Reshaping a minibinder against a bacterial VOC domain protein

The surface that our binder covered was a patch of strands and neighbouring loops on a bacterial VOC domain-containing protein. The strands offered a leucine and a tryptophan beside charged side chains, while the loops offered polar groups and a valine.

The target had this sequence: MPGRPFLSAFGAIGAIDYTVILLRDMVAMRRFYEDVLHFPLSRELSSNWIEYRIGPNTLVLARPSRVAGDRPTPEGSASLQLAFKVSPADVDQCAEELVAKGIALVEPPTDQPFGHRTQFFRDPDGNLLEVFAEI

The starting minibinder, 90 residues long, was: RIRREYSRLPPEVKRILAILIMQGDLDAPDAEQIDAFTARFARIVRSDRDGFRAAGDSGSPEQLAADFRAFLELIRESGESSESLWRAIQ

Predicted complex (target, then binder):
Amino acid sequence: MPGRPFLSAFGAIGAIDYTVILLRDMVAMRRFYEDVLHFPLSRELSSNWIEYRIGPNTLVLARPSRVAGDRPTPEGSASLQLAFKVSPADVDQCAEELVAKGIALVEPPTDQPFGHRTQFFRDPDGNLLEVFAEI
Amino acid sequence: RIRREYSRLPPEVKRILAILIMQGDLDAPDAEQIDAFTARFARIVRSDRDGFRAAGDSGSPEQLAADFRAFLELIRESGESSESLWRAIQ
């Protein structure tokens, strides 16, 4: 899409570029994203900053910054949700793989009235993740 | 001095250092830690050579790693905390 008319300087934003999860459990989260979801490791800048390349975007697993005084999302809270778009057949296949690996689904693959086939699960920190397709 | 030397670094080297400083990973590093960070950085440059070039980092992997290490040695020599380093590179 061509450039937007500027009502503010923020109108120049064309995309979310990378997302940082400020996590509680790096070991469990890395195992999940790398070994369960098979996200390829892109760069490990330190044991506290791990990058995965997902299509044109980067997902980062990071311990909260000491310098910025960041804190992770409190246990039992959910302030982040990620949705990963795939083909319709892949929605079911991803769900089958998750179940085979012992991951409980929050919602099994379901055709929604708004034209998506969706399924939901959680990462070890409790963030809600969705794998979906337009149908 | 830290600010001046930082500003002279190649763009992606600067970005990675800023991330590590913000994380607190470079708080009072000893020689063994500097070796480990440098080796990891060198591997990153080799695996993502095109990404470094696209950012404007035109040096060889060896030169980029040397620039990275030299700055870590400056950090160690300075004795600055991660908080002070963050302010200095602004």
């Amino acid at each position: 899409m061509p450039g937007r008319p500027f009502l503010s300087a923020f109108g120049a934003i064309g995309a979310i570029d990378y997302t940082v999860i400020l996590l509680r459990d790096m070991v469990a989260m890395r195992r999940f994203y790398e070994d369960v979801l098979h996200f390829p490791l892109s760069r490990e800048l330190s044991s506290n900053w791990i990058e995965y390349r997902i299509g044109p975007n980067t997902l980062v697993l990071a311990r909260p910054s000491r310098v910025a005084g960041d804190r992770p999302t409190p246990e039992g809270s959910a302030s982040l949700q990620l949705a990963f778009k795939v083909s319709p057949a892949d929605v079911d296949q991803c769900a089958e793989e998750l179940v085979a690996k012992g991951i409980a689904l929050v919602e099994p693959p379901t055709d929604q009235p708004f034209g998506h086939r969706t399924q939901f699960f959680r990462d070890p920190d409790g963030n809600l993740l969705e794998v979906f397709a337009e149908i | 001095r830290i600010r001046r030397e930082y500003s002279r670094l190649p763009p992606e080297v600067k970005r990675i250092l800023a991330i590590l400083i913000m994380q607190g990973d470079l708080d009072a590093p000893d020689a063994e830690q500097i070796d480990a960070f440098t080796a990891r950085f060198a591997r990153i440059v080799r695996s993502d050579r095109d990404g470094f070039r696209a950012a404007g980092d035109s040096g060889s992997p060896e030169q980029l790693a040397a620039d990275f290490r030299a700055f870590l040695e400056l950090i160690r020599e300075s004795g600055e905390s991660s908080e002070s380093l963050w302010r200095a590179i602004q």

All the structures and binding effects that follow came from a model's predictions, and none was measured in a laboratory.

At the start, the binder laid helix 2 across target L45 and W49, reaching the target loop around S65. Helix 3 and the loop after it met target residues R43 to S46. Each variant was built on the best design so far, the current lead, and compared with it.

We began with I44W, in binder helix 3, where the isoleucine rested against target R43 and L45. The prediction classed this change as strongly affinity-reducing. The model could no longer place the binder reliably, so there were no new contacts to interpret. Tryptophan was probably too large for the space.

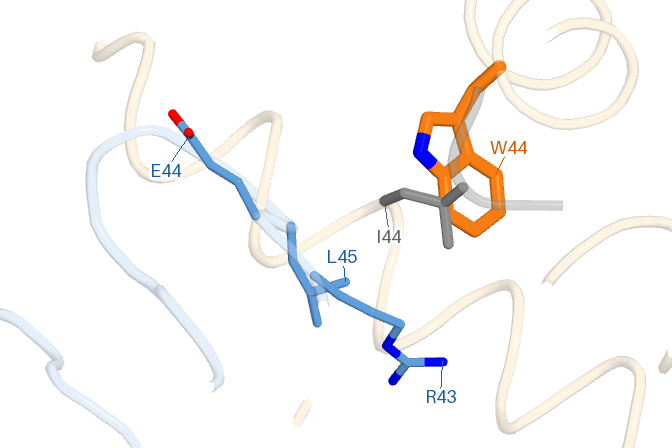
I44W laid onto the earlier design's pose, with the old side chain gray, the new one orange, and target R43, E44 and L45 blue. In every panel, a dashed line is a polar contact in that particular model; the text counts only contacts that most of the models share.

Next came E83V, in binder helix 6, where the glutamate only grazed target V67. With valine swapped in, the design was predicted to bind much like the current lead. The valine also only grazed V67, so it presumably sat too far out for its hydrophobic character to help.

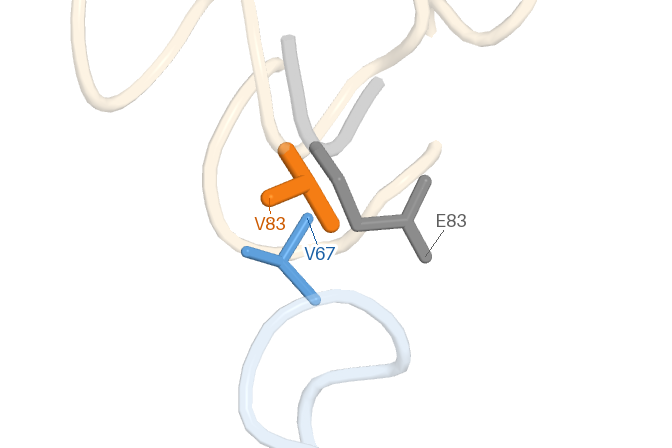
E83V, shown with target V67.

D25Q changed a binder loop aspartate that hydrogen-bonded to target S46 and N48 and lay against N48. Modelled in complex, this variant appeared to be a weaker binder. Glutamine kept the bond to S46 and still touched N48, but its hydrogen bond to N48 was gone, as was the one from binder Q23 to the N48 backbone. The longer, neutral side chain seemed a poorer match for this polar pair.

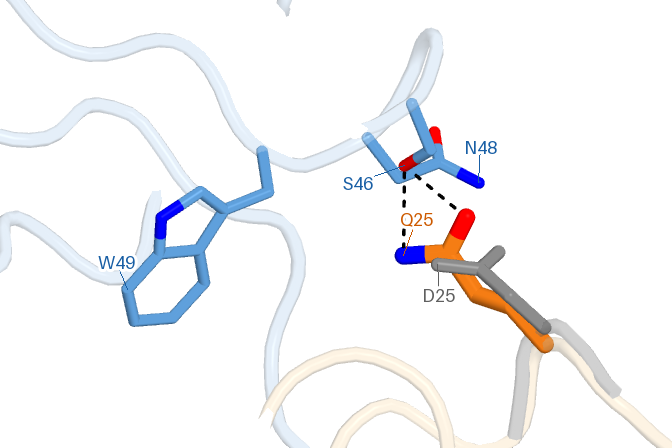
D25Q beside target S46, N48 and W49.

D48E lengthened a binder loop residue that formed a salt bridge with target R43. With this change, the predicted association seemed to hold. Glutamate kept the bridge and also leaned on R43, while binder R40 lost contact with target L45. Apparently either acid could reach the arginine.

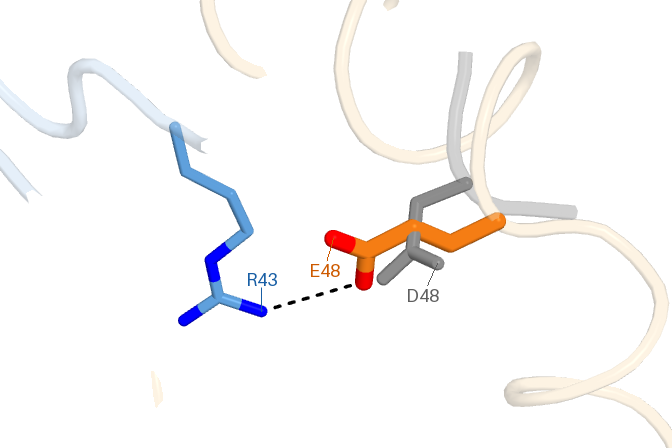
D48E and target R43.

D25L put a leucine in place of the binder aspartate that bonded to target S46 and N48. The computed verdict was a large loss of affinity. No dependable arrangement of the complex emerged. A leucine side chain cannot form hydrogen bonds, which may explain why it fared even worse than glutamine, which had kept one.

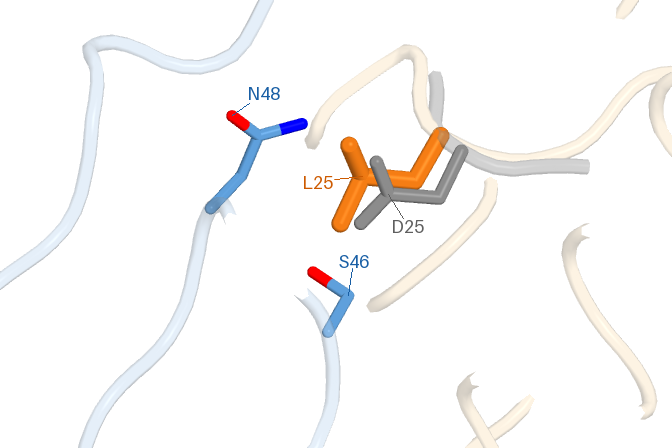
D25L laid onto the earlier design's pose, with target S46 and N48.

D27E altered another binder loop aspartate, this one paired with target R66. The swap left predicted binding about where it was. Glutamate made the same salt bridge, suggesting that the pairing could absorb one extra carbon.

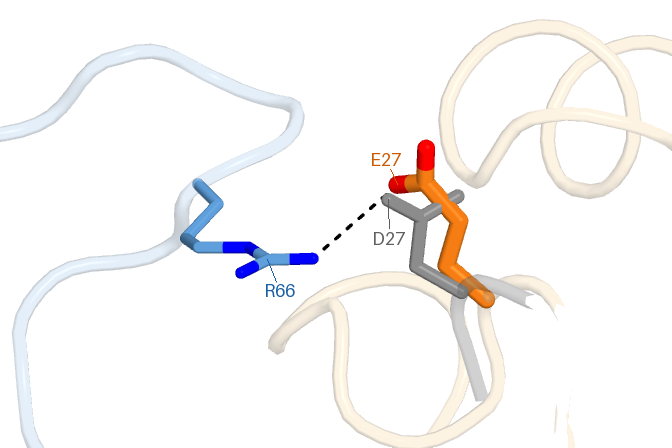
D27E, drawn with target R66.

I19W took us into binder helix 2, where the isoleucine nestled against both target L45 and W49. In the modelled complex, the variant looked like a far weaker binder. Its position on the target was uncertain. Most likely the isoleucine already filled this hydrophobic spot, leaving no room for a double ring.

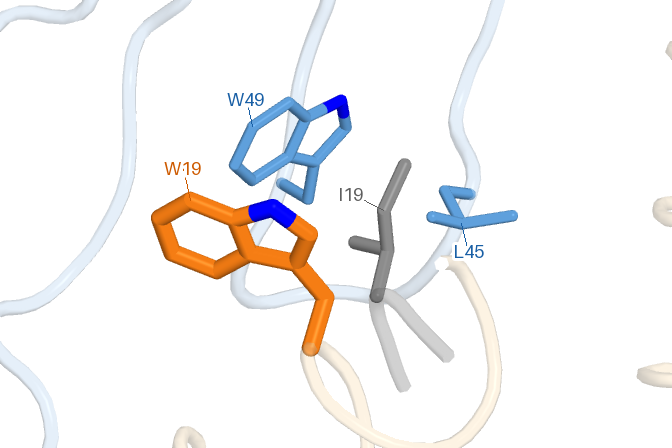
I19W with target L45 and W49.

E12K reversed the charge of a binder helix 2 residue that formed a salt bridge with target R43. With lysine there, the computed association deteriorated. The lysine found no lasting partner, and two more bridges disappeared, from binder D48 to target R43 and from binder D27 to target R66. Binder R15 already sat near R43, so another positive charge plausibly added repulsion.

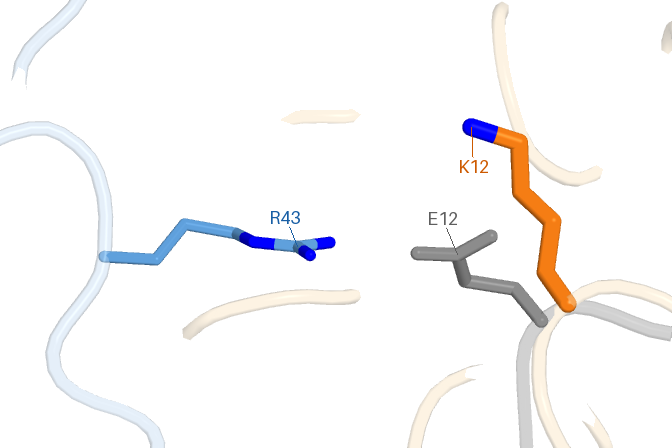
E12K, shown with target R43.

L20F enlarged a binder helix 2 leucine that lay against target L45. The model classed it as sharply affinity-reducing. Phenylalanine still touched L45, but binder I16 no longer did, and binder Q23 lost its contact with target W49 and its bond to the N48 backbone. Gains elsewhere, including a salt bridge from binder R15 to target E51, did not compensate. The ring may have nudged the helix out of place.

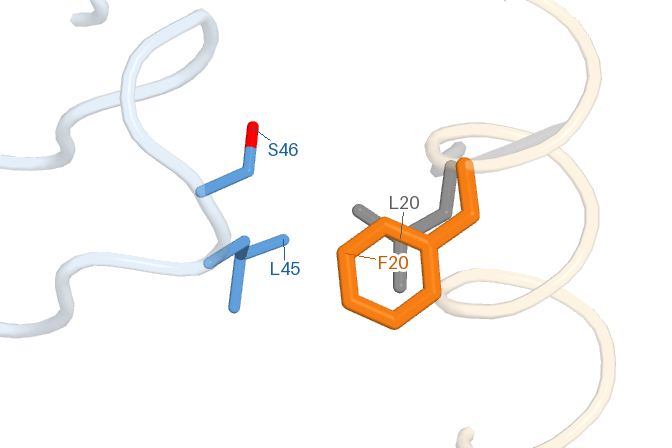
L20F beside target L45 and S46.

I21S shrank a binder helix 2 residue that only brushed target V67. With serine swapped in, the binder was expected to perform about like the current lead. Serine was just as peripheral, so this position probably contributed little. Elsewhere, binder M22 gained contact with target W49, and binder D27 lost its bridge to target R66.

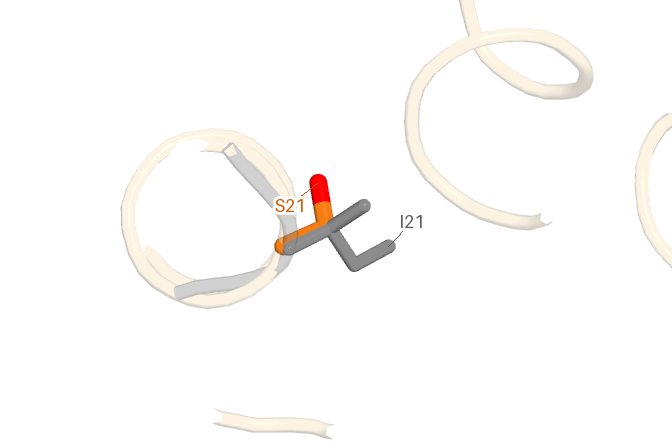
I21S, with no target residue near enough to be drawn.

D48L removed the charge from the binder loop aspartate that paired with target R43. Modelled with the target, this variant seemed a much weaker binder. Leucine hardly reached R43, and binder Q23 lost its bond to the target N48 backbone. Since glutamate had been tolerated here, the negative charge appeared to be what mattered.

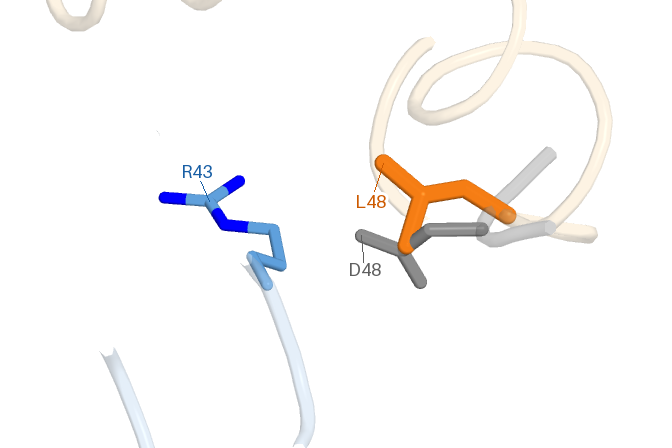
D48L and target R43.

W86Q replaced a tryptophan in binder helix 6 that rested on target V67. With glutamine, the predicted association held roughly steady. The new side chain rested on V67 too, so this contact apparently did not require an aromatic ring.

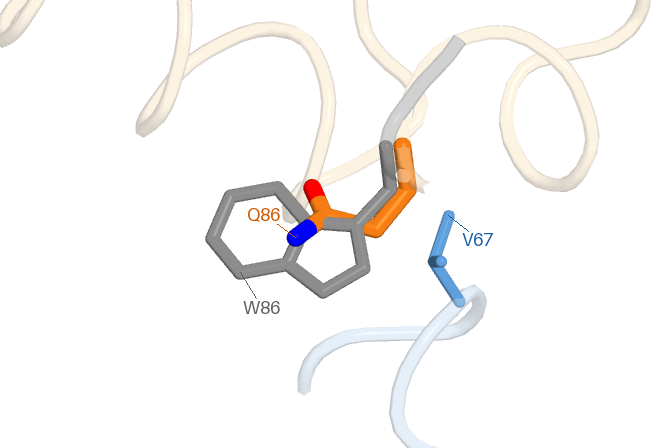
W86Q, drawn with target V67.

R40Y changed a binder helix 3 arginine that lay along target E44, L45 and S46 and formed a salt bridge with E44. It was predicted to reduce affinity. Tyrosine touched E44 and hydrogen-bonded to its backbone, but gave up the bridge and the other two neighbours. Contacts also shifted at binder M22, Q23 and D27. Arginine's reach and charge probably suited this strand better.

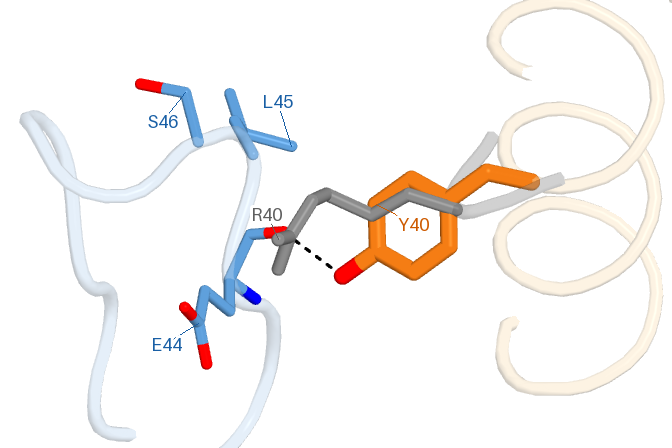
R40Y with target E44, L45 and S46.

L20D introduced an acid where the binder's leucine met target L45. After this swap, the design came out as a far weaker binder in the prediction. Aspartate left L45 and only skimmed target S46. Despite some new contacts elsewhere, binder D25 lost its bond to S46, and binder Q23 lost its hold on target N48 and W49. A short, charged group was likely costly beside a hydrophobic surface.

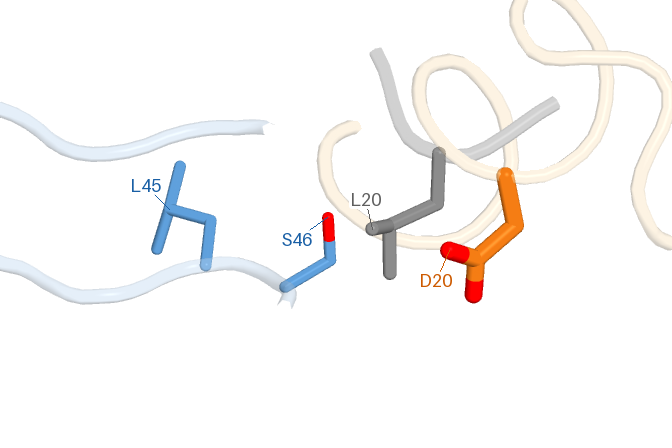
L20D, shown with target L45 and S46.

L20Q offered a neutral amide in place of that same binder leucine on target L45. The modelled variant seemed no different as a binder. Glutamine hydrogen-bonded to the L45 backbone, while binder M22 gained target W49 and binder D27 lost target R66. So polarity itself was acceptable here, and the earlier trouble probably came from phenylalanine's bulk and aspartate's charge or short reach. The starting design remained the current lead.

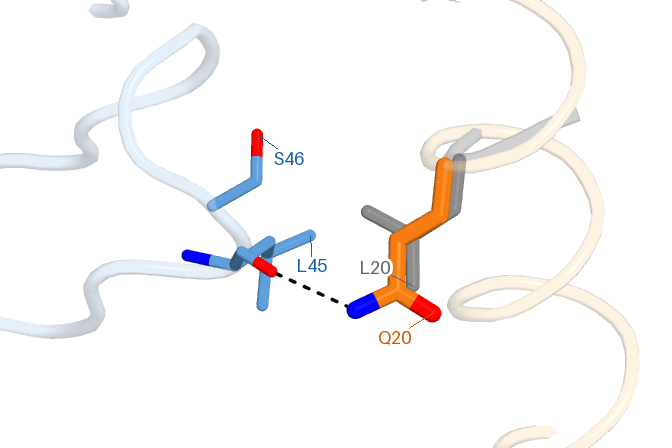
L20Q beside target L45 and S46.

M22D changed a binder helix 2 methionine that touched target S65, V67 and A68, with hydrogen bonds from its backbone to S65 and to the V67 backbone. With aspartate, the predicted association improved, and this variant became the current lead. D22 touched and hydrogen-bonded to S65, and its backbone now bonded to the backbones of both R66 and V67. Binder Q23 settled against target N48 and R63, losing its W49 contact and its bond to the N48 backbone. A small polar residue perhaps let the helix fit this loop more closely.

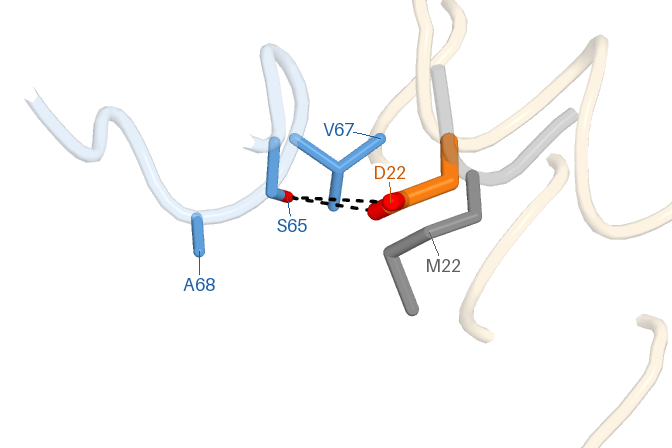
M22D with target S65, V67 and A68.

With M22D carried forward, Q23W changed the next residue of binder helix 2, a glutamine that touched target N48 and R63 and bonded to the R63 backbone. The prediction classed it as severely affinity-reducing. The model found no trustworthy placement, and the likeliest explanation was that tryptophan overfilled the site.

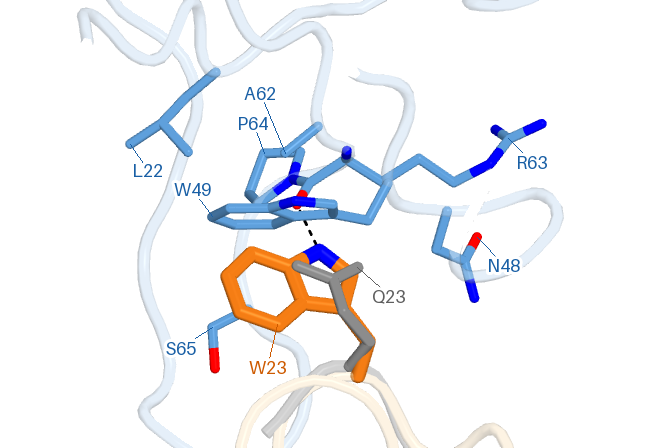
Q23W among target residues including N48, W49, A62 and R63.

Q23M, also built on M22D, replaced the same binder glutamine, with its contacts to target N48 and R63. With methionine swapped in, the design was predicted to bind more strongly, and it became the current lead. Methionine gave up the hydrogen bond but lay against target W49 as well as N48 and R63. A slim, flexible, hydrophobic chain apparently fitted where a rigid double ring could not.

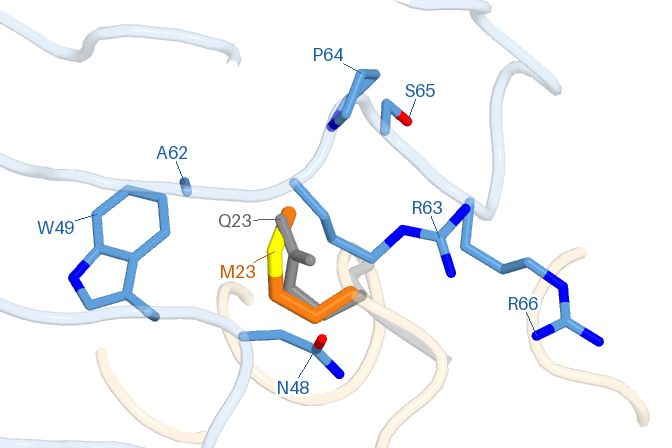
Q23M among target residues including N48, W49 and R63.

The best design overall was therefore M22D+Q23M, with a confidently modelled interface and far better predicted binding than the start. Its sequence was: RIRREYSRLPPEVKRILAILIDMGDLDAPDAEQIDAFTARFARIVRSDRDGFRAAGDSGSPEQLAADFRAFLELIRESGESSESLWRAIQ

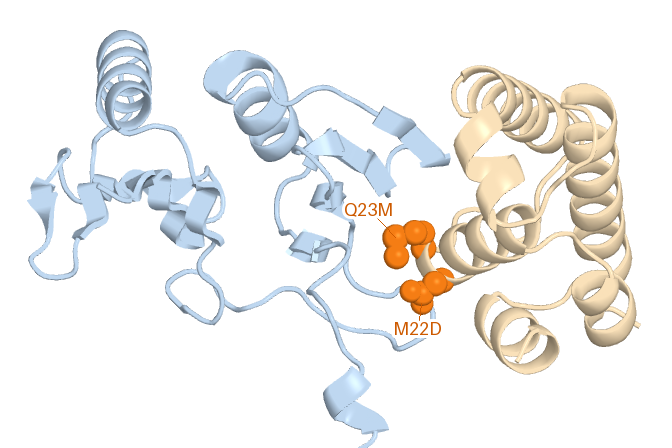
The whole final complex, with the target pale blue, the binder pale orange, and the side chains changed by M22D+Q23M as orange spheres.

So what did this target want from a binder? At the centre, the predictions favored medium-sized hydrophobic side chains, with binder I16, I19, L20 and I44 around target L45, and binder I19 and M23 on target W49. Position 20 also accepted glutamine, and I16 was never varied. Against the target loop from S65 to V67, they favored aspartate at binder position 22.

Around that centre, they favored matched polar partners: acids at binder positions 12 and 48 for target R43, arginine at 40 for target E44, and aspartate at 25 for target S46 and N48. Binder positions 21, 27, 83 and 86 each tolerated the one change tried, and the salt bridge to target R66 looked dispensable, being absent from the final design.

The things to avoid, by these predictions, were large aromatic rings at binder positions 19, 20, 23 and 44, an aspartate at 20, more positive charge near target R43, and replacements that stripped away the salt bridges or hydrogen bonds at 12, 25, 40 and 48.